# Side-chain swaps in a minibinder against FliW

The target was the flagellar assembly factor FliW from Candidatus Paracaedibacteraceae, and the sequence used may represent a single domain of it.

Target sequence: MNCETLSIPMTNPHLSERRVIMPQGIIGFGDIQHYTLTPLVLGEGTGLFWELQSVEDMDTSFILMSLPRLKIGETTISDLDFAAAIKHLGINPGDVETYLIISIEMDARGEKTVTANIRAPFVFHSASNRGWQVVLSDPKYPMAQVI

Starting binder, 94 residues: LEVSVYVYGDDLSVEVEPLSITVDDLPYELFRLTLYDKNGRIVRTLTFVAPVESLRDIPLEIPFRLNLDDDEREAELVIVPDDDDDIRITIRVR

The site was largely hydrophobic. It took in the target's loop from Leu40 to Leu42, strand residues including Phe49, Ile63, Met65, Ile104, Lys112 and Val114, and the outlying Met10 and Leu70. All structures and changes in binding described here were computed, not measured. Each variant was built on the current lead, initially the starting binder, and compared with it.

## 1. p.Val43Ile

Val43, on the binder's fourth strand, had no lasting contact with the target. Checked in silico, p.Val43Ile looked like a wash and was not kept. The binder settled somewhat differently, but Ile43 found no partner either, so the extra carbon probably had nothing to bury against.

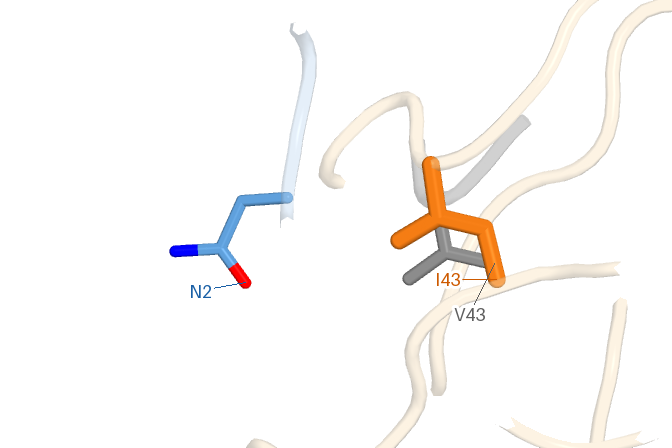
Close-up of p.Val43Ile near target Asn2, with the old side chain in gray, the new one in orange and the target in blue. Here and below, any dashes link polar atoms that lie close in one sampled model; the text counts only contacts that most of the models share.

## 2. p.Ile42Glu

Binder Ile42 sat in a loop and did not engage the target. The p.Ile42Glu variant showed no predicted gain or loss, and the current lead stood. The binder shifted, and Glu42 also remained unpaired. A charge was presumably tolerable because it could stay in water.

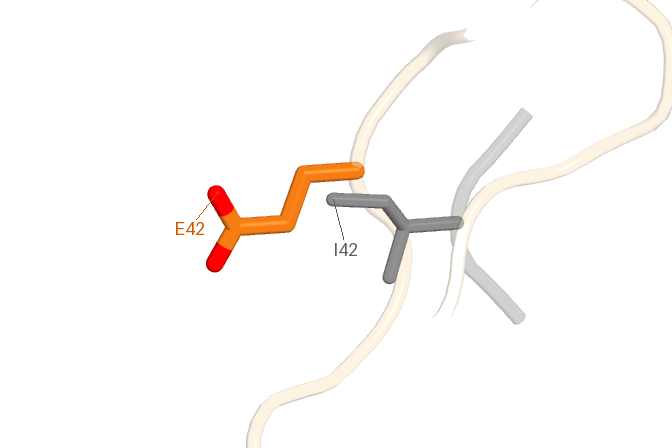
Close-up of p.Ile42Glu, with no target residue near enough to draw.

## 3. p.Asp57Arg

Asp57, in another binder loop, had no regular partner on the target. With p.Asp57Arg, the modelled complex stayed about as stable as before, and the swap was left behind. The binder moved, and Arg57 formed a salt bridge with target Glu44. Exposed ion pairs often yield little because both charges must give up water, which may have applied here.

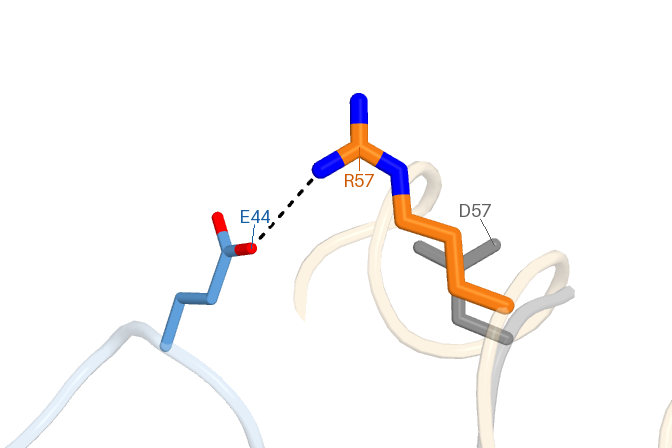
Close-up of p.Asp57Arg with target Glu44.

## 4. p.Leu30Tyr

Leu30, on the binder's third strand, grazed target Ile63 and Ile104. In the p.Leu30Tyr variant, the predicted interaction was greatly weakened, and Leu30 was retained. The binder could no longer be placed reliably, leaving no new contacts to read. A rigid ring with a polar tip may have been too large for the space beside the two isoleucines.

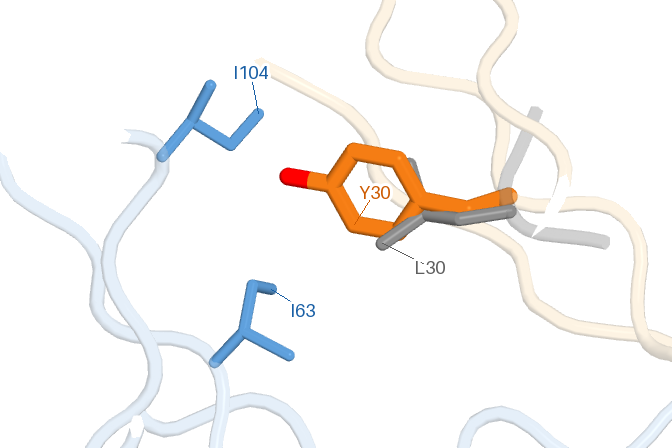
Close-up of p.Leu30Tyr with target Ile63 and Ile104.

## 5. p.Glu17Asp and p.Leu60Val

On the binder's second strand, Glu17 lay against target Lys112 and formed a salt bridge with it. On the fifth, Leu60 rested on target Leu42. The predicted verdict on shortening both was inconsequential, so the current lead was unchanged.

Asp17 kept the salt bridge but lost the packing, Val60 still reached target Leu42, and binder Pro51 picked up target Val41. Each swap preserved the character of its side chain, which probably explains the tolerance.

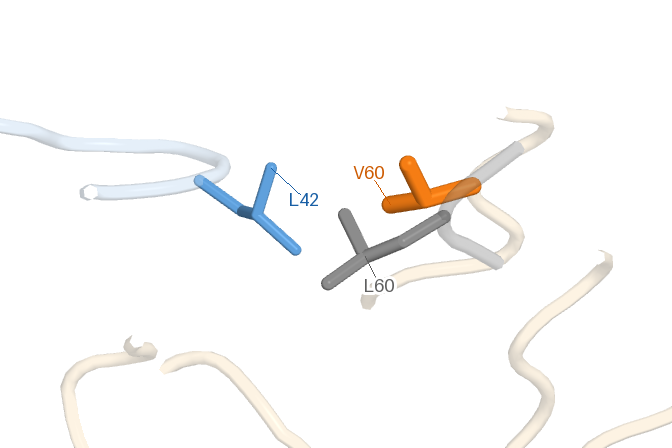
Close-up of p.Leu60Val with target Leu42, the old binder laid onto the new pose.

## 6. p.Ile42Gln

This variant put a neutral amide in place of the binder's unengaged loop residue Ile42. The computed effect of p.Ile42Gln was a probable wash, and it was not adopted. The binder shifted without bringing Gln42 into contact. As with glutamate, the position seemed to accept a polar side chain without benefiting from it.

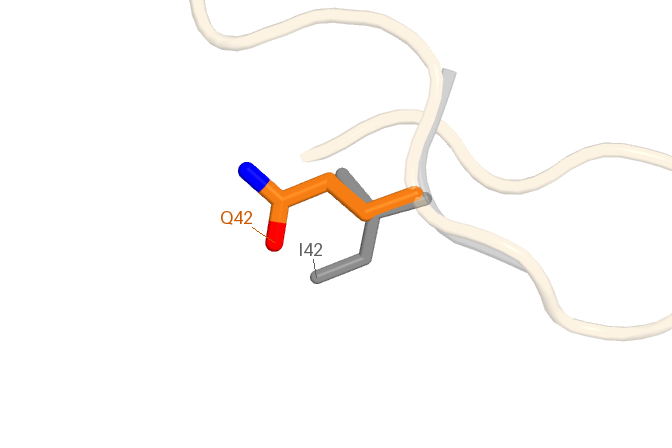
Close-up of p.Ile42Gln, the old binder laid onto the new pose, with no target residue near enough to draw.

## 7. p.Leu19Thr, p.Thr45Val, p.Leu60Val and p.Ile62Leu

Binder Leu19, on the second strand, lay against target Ile104 and Val114. Thr45, on the fourth, had no partner, while Leu60 and Ile62, on the fifth, both leaned on target Leu42. Checked in silico, the combination looked like an upgrade and became the current lead.

In the repositioned complex, Thr19 kept Ile104, left Val114, and both contacted and hydrogen-bonded to target Lys112. Binder Pro18 gained a backbone hydrogen bond to that lysine, while Glu17 lost its salt bridge. Val45 stayed free, Val60 and Leu62 still met target Leu42, and binder Val49 added target Val41. Threonine, with a methyl and a hydroxyl, plausibly suited the border between an isoleucine and a lysine, but no swap could be credited individually.

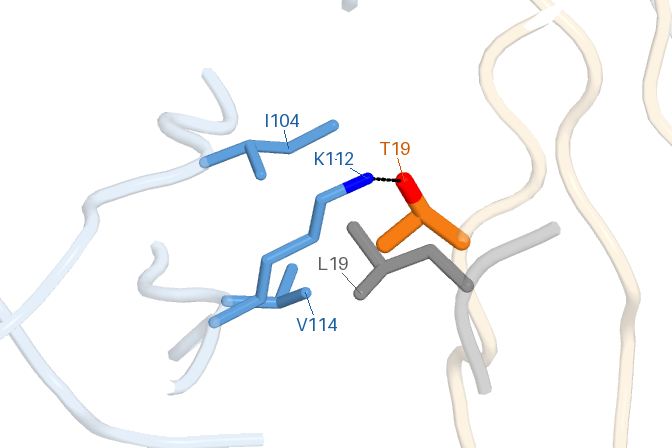
Close-up of p.Leu19Thr with target Ile104, Lys112 and Val114.

## 8. p.Val49Glu and p.Glu74Ser

Val49, on the binder's fourth strand, made backbone hydrogen bonds with target Leu40 and Leu42 and nestled against Leu40, Val41 and Phe49. Glu74, on the sixth strand, made no lasting contact. This variant was a drop, predicted to bind far worse.

No dependable binding arrangement emerged. The likelier cause was a carboxylate forced into a hydrophobic patch, where it could also disturb the backbone pairing, although neither swap was tested alone.

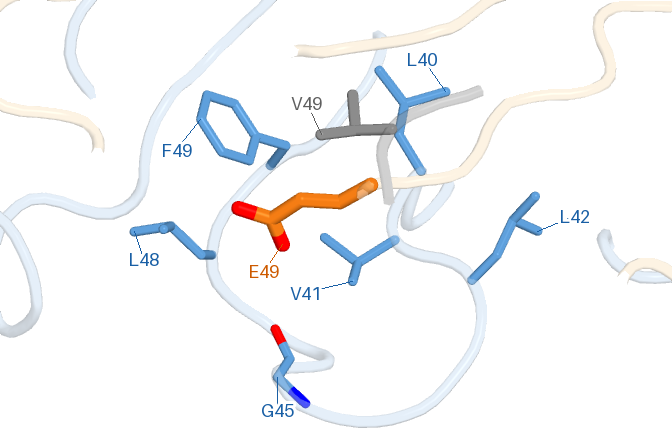
Close-up of p.Val49Glu with target Leu40, Val41, Leu42, Gly45, Leu48 and Phe49, the variant laid onto the earlier design's pose.

## 9. p.Arg44Val

Arg44, on the binder's fourth strand, held no steady partner on the target. After p.Arg44Val, the complex was predicted to hold much as before, and the current lead stayed. The binder moved, but Val44 was equally unengaged, suggesting that neither the charge nor the length of arginine mattered much here.

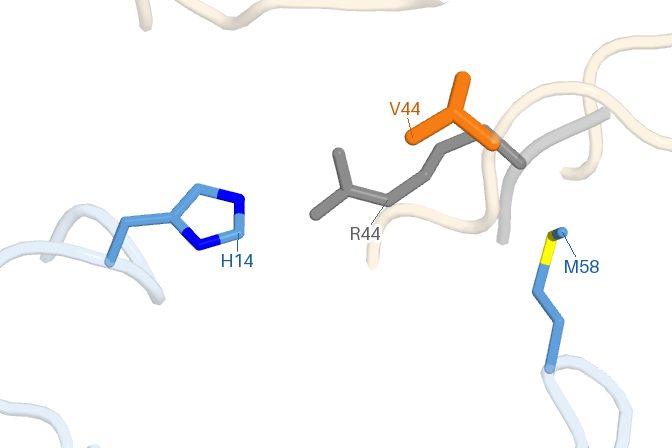
Close-up of p.Arg44Val near target His14 and Met58.

## 10. p.Pro59Arg

Binder Pro59 lay in the loop before the fifth strand, without a lasting target contact. In the p.Pro59Arg variant, the predicted interaction was strengthened, and this became the current lead.

Arg59 did not engage the target either, and binder Leu62 lost its hold on target Leu42, so the contacts did not explain the gain. Removing proline may have relaxed the loop, or a positive charge may have suited the acidic binder.

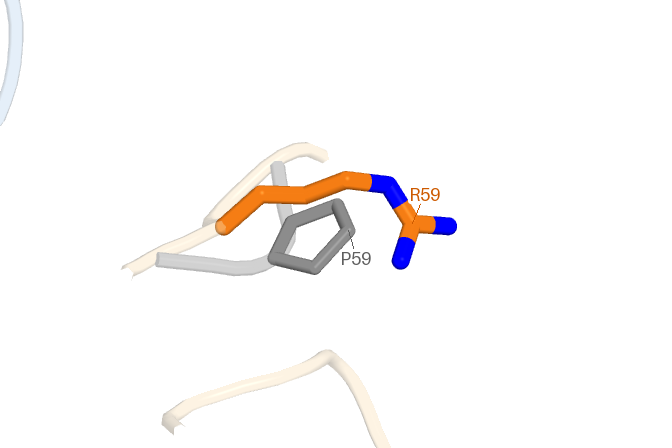
Close-up of p.Pro59Arg, with no target residue near enough to draw.

## 11. p.Ile42Tyr and p.Ile58Trp

Both were binder loop positions: Ile42 now brushed target Met58 and Asp59, and Ile58 brushed target Leu42. The computed verdict on the aromatic pair was detrimental, and it was discarded.

Tyr42 only grazed target Asp59, while Trp58 pressed on target Leu42. The binder shifted, its Pro51 gaining target Val41 and its Thr47 losing target Leu40. The bulkier rings may have displaced the binder from a better fit, though their effects could not be separated.

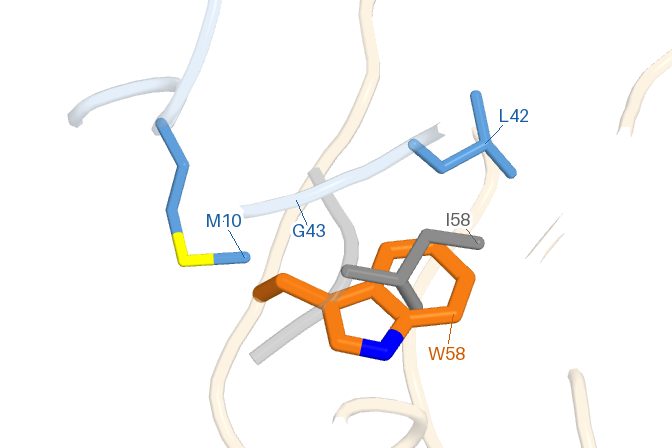
Close-up of p.Ile58Trp with target Met10, Leu42 and Gly43, the old binder laid onto the new pose.

## 12. p.Pro18Val

Pro18, on the binder's second strand, hydrogen-bonded through its backbone to target Lys112. The modelled effect of p.Pro18Val was a probable improvement, and the variant became the current lead.

Val18 kept the same bond and added no contact. Valine favors strands and restores the backbone NH that proline lacks, so the benefit may have come from a more regular strand.

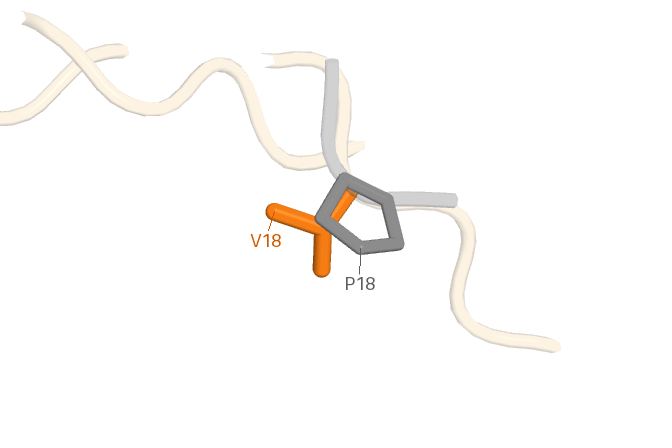
Close-up of p.Pro18Val, with no target residue near enough to draw.

## 13. p.Val18Trp, p.Asp24Val, p.Val60Asn and p.Leu62Tyr

Binder Val18 carried the backbone bond to target Lys112, and loop residue Asp24 rested on target Leu70. On the fifth strand, Val60 only skimmed target Leu42 and Leu62 had no steady partner. Checked in silico, the set looked like a downgrade and was not carried forward.

Trp18 lost the Lys112 bond, and Tyr62 found no partner. Val24 paired backbones with target Ile147, while Asn60 met target Leu42 and hydrogen-bonded to the backbone of target Gly43. As the binder shifted, its Ile21, Val23 and Ile58 gained target Ile104, Ile147 and Leu42, respectively. However, its Thr19 left Ile104, and Val23 left Leu48 and Leu70. The new contacts apparently did not repay the disturbance along the second strand, but blame could not be assigned to one swap.

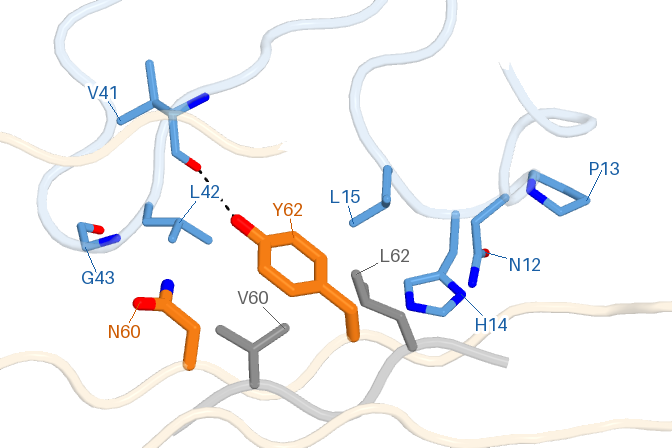
Close-up of p.Leu62Tyr and p.Val60Asn with target Asn12, Pro13, His14, Leu15, Val41, Leu42 and Gly43.

## 14. p.Ile42Leu and p.Ala50Ile

In this comparison, neither the binder's loop residue Ile42 nor its fourth-strand Ala50 had a steady target contact. The variant was a keeper, predicted to bind better, and became the current lead.

Binder Leu42 only skimmed target Asp59. Ile50 reached target Leu42, and as the binder resettled, its Ile58 and Leu62 closed onto the same residue. A fuller hydrophobic enclosure of that leucine was the likely reason, although p.Ala50Ile was not tested alone.

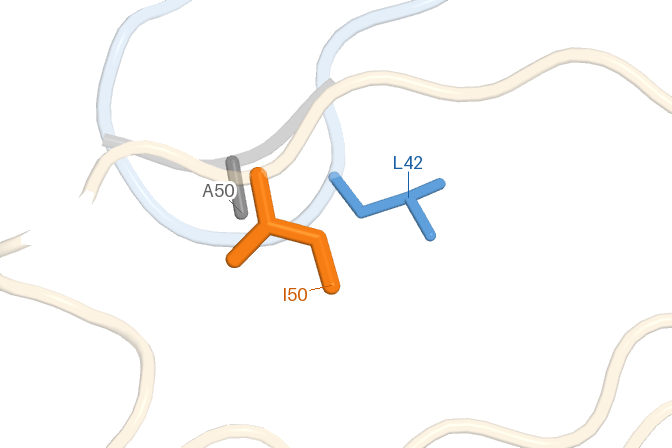
Close-up of p.Ala50Ile with target Leu42.

## 15. p.Leu33Glu and p.Asp57Arg

Neither Leu33, on the binder's third strand, nor its loop residue Asp57 engaged the target. Owing to this pair of swaps, the modelled complex weakened sharply, and the variant was rejected.

No trustworthy placement of the binder was found. Since p.Asp57Arg alone had been neutral in the starting binder, suspicion fell on p.Leu33Glu. Leu33 may have supported the binder's own core, where a charge would be costly.

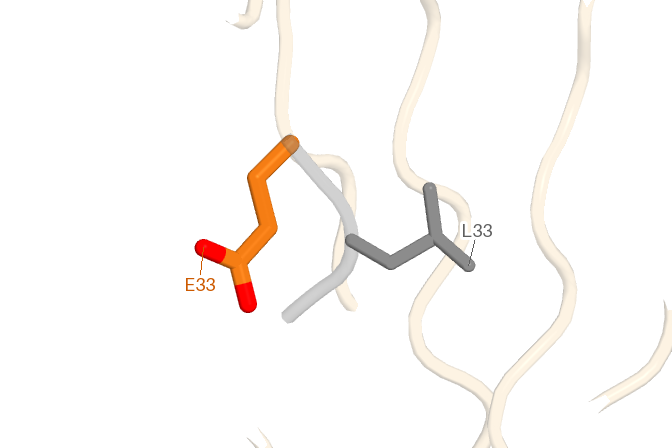
Close-up of p.Leu33Glu, the variant laid onto the earlier design's pose, with no target residue near enough to draw.

## 16. p.Ile58Glu

The binder's loop residue Ile58 now sat against target Leu42. In the p.Ile58Glu variant, the predicted interaction was weakened, so Ile58 stayed.

Glu58 lost the contact, and although binder Val60 moved against target Leu42, this did not compensate. Together with the variant containing Trp58, the result suggested a preference for a medium-sized aliphatic side chain.

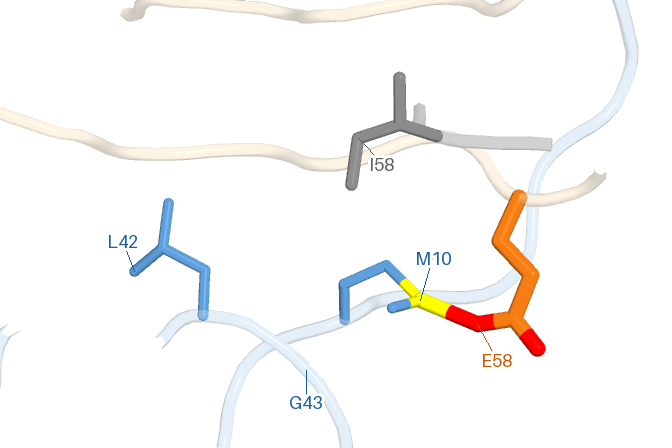
Close-up of p.Ile58Glu with target Met10, Leu42 and Gly43.

## 17. p.Pro63Lys

Pro63, on the binder's fifth strand, lightly touched target Met10, Thr11 and Asn12. The predicted verdict on p.Pro63Lys was inconsequential, and the swap was not kept. The binder shifted and Lys63 made no lasting contact, suggesting that those glancing touches had contributed little.

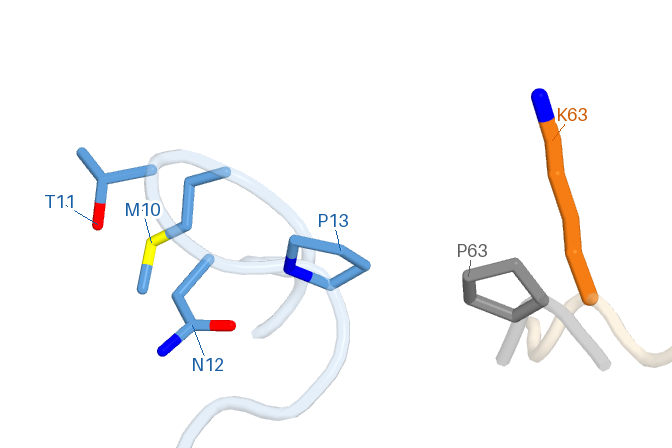
Close-up of p.Pro63Lys with target Met10, Thr11, Asn12 and Pro13.

## The resulting design

The best design was variant 14, with a confidently modelled interface and predicted binding far better than at the start. It carried p.Pro18Val, p.Leu19Thr, p.Ile42Leu, p.Thr45Val, p.Ala50Ile, p.Pro59Arg, p.Leu60Val and p.Ile62Leu.

Final binder sequence: LEVSVYVYGDDLSVEVEVTSITVDDLPYELFRLTLYDKNGRLVRVLTFVIPVESLRDIRVELPFRLNLDDDEREAELVIVPDDDDDIRITIRVR

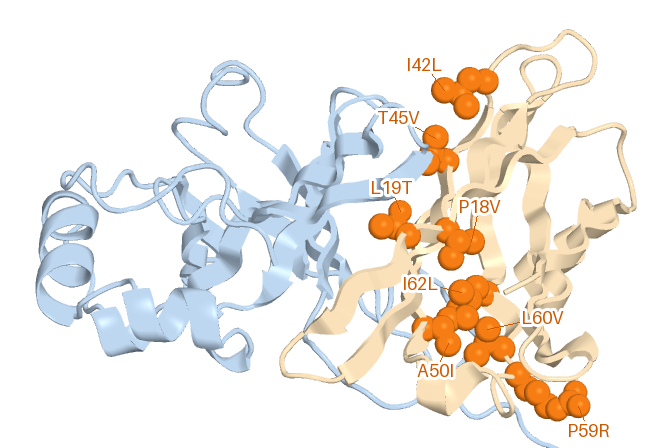
The whole final complex, with the target in pale blue, the binder in pale orange and side chains that differ from the start as orange spheres.

## What this target wanted from a binder

The predictions favored a hydrophobic grip on the target's Leu40 to Leu42 loop. Binder Val49 paired with its backbone and also reached target Phe49, flanked by Thr47 on target Leu40 and Pro51 on target Val41. Binder Phe48, Ile50, Ile58 and Leu62 surrounded target Leu42, with Leu62 extending to target Met10.

Across the neighboring surface, the favored design placed nonpolar or aromatic side chains: binder Ile21 on target Phe49 and Val114, Val23 on Leu48 and Met65, Tyr28 on Leu48 and Phe49, and Leu30 on Ile63. At target Lys112, it used hydrogen bonds from the backbone of a strand-friendly Val18 and from a small, polar Thr19.

The predictions argued against tyrosine at binder position 30 and glutamate at 58. With less certainty, because other swaps accompanied them, they also disfavored glutamate at 33 or 49 and tryptophan at 18 or 58. Single swaps at binder positions 42, 43, 44, 57 and 63 changed little, even when one added a salt bridge.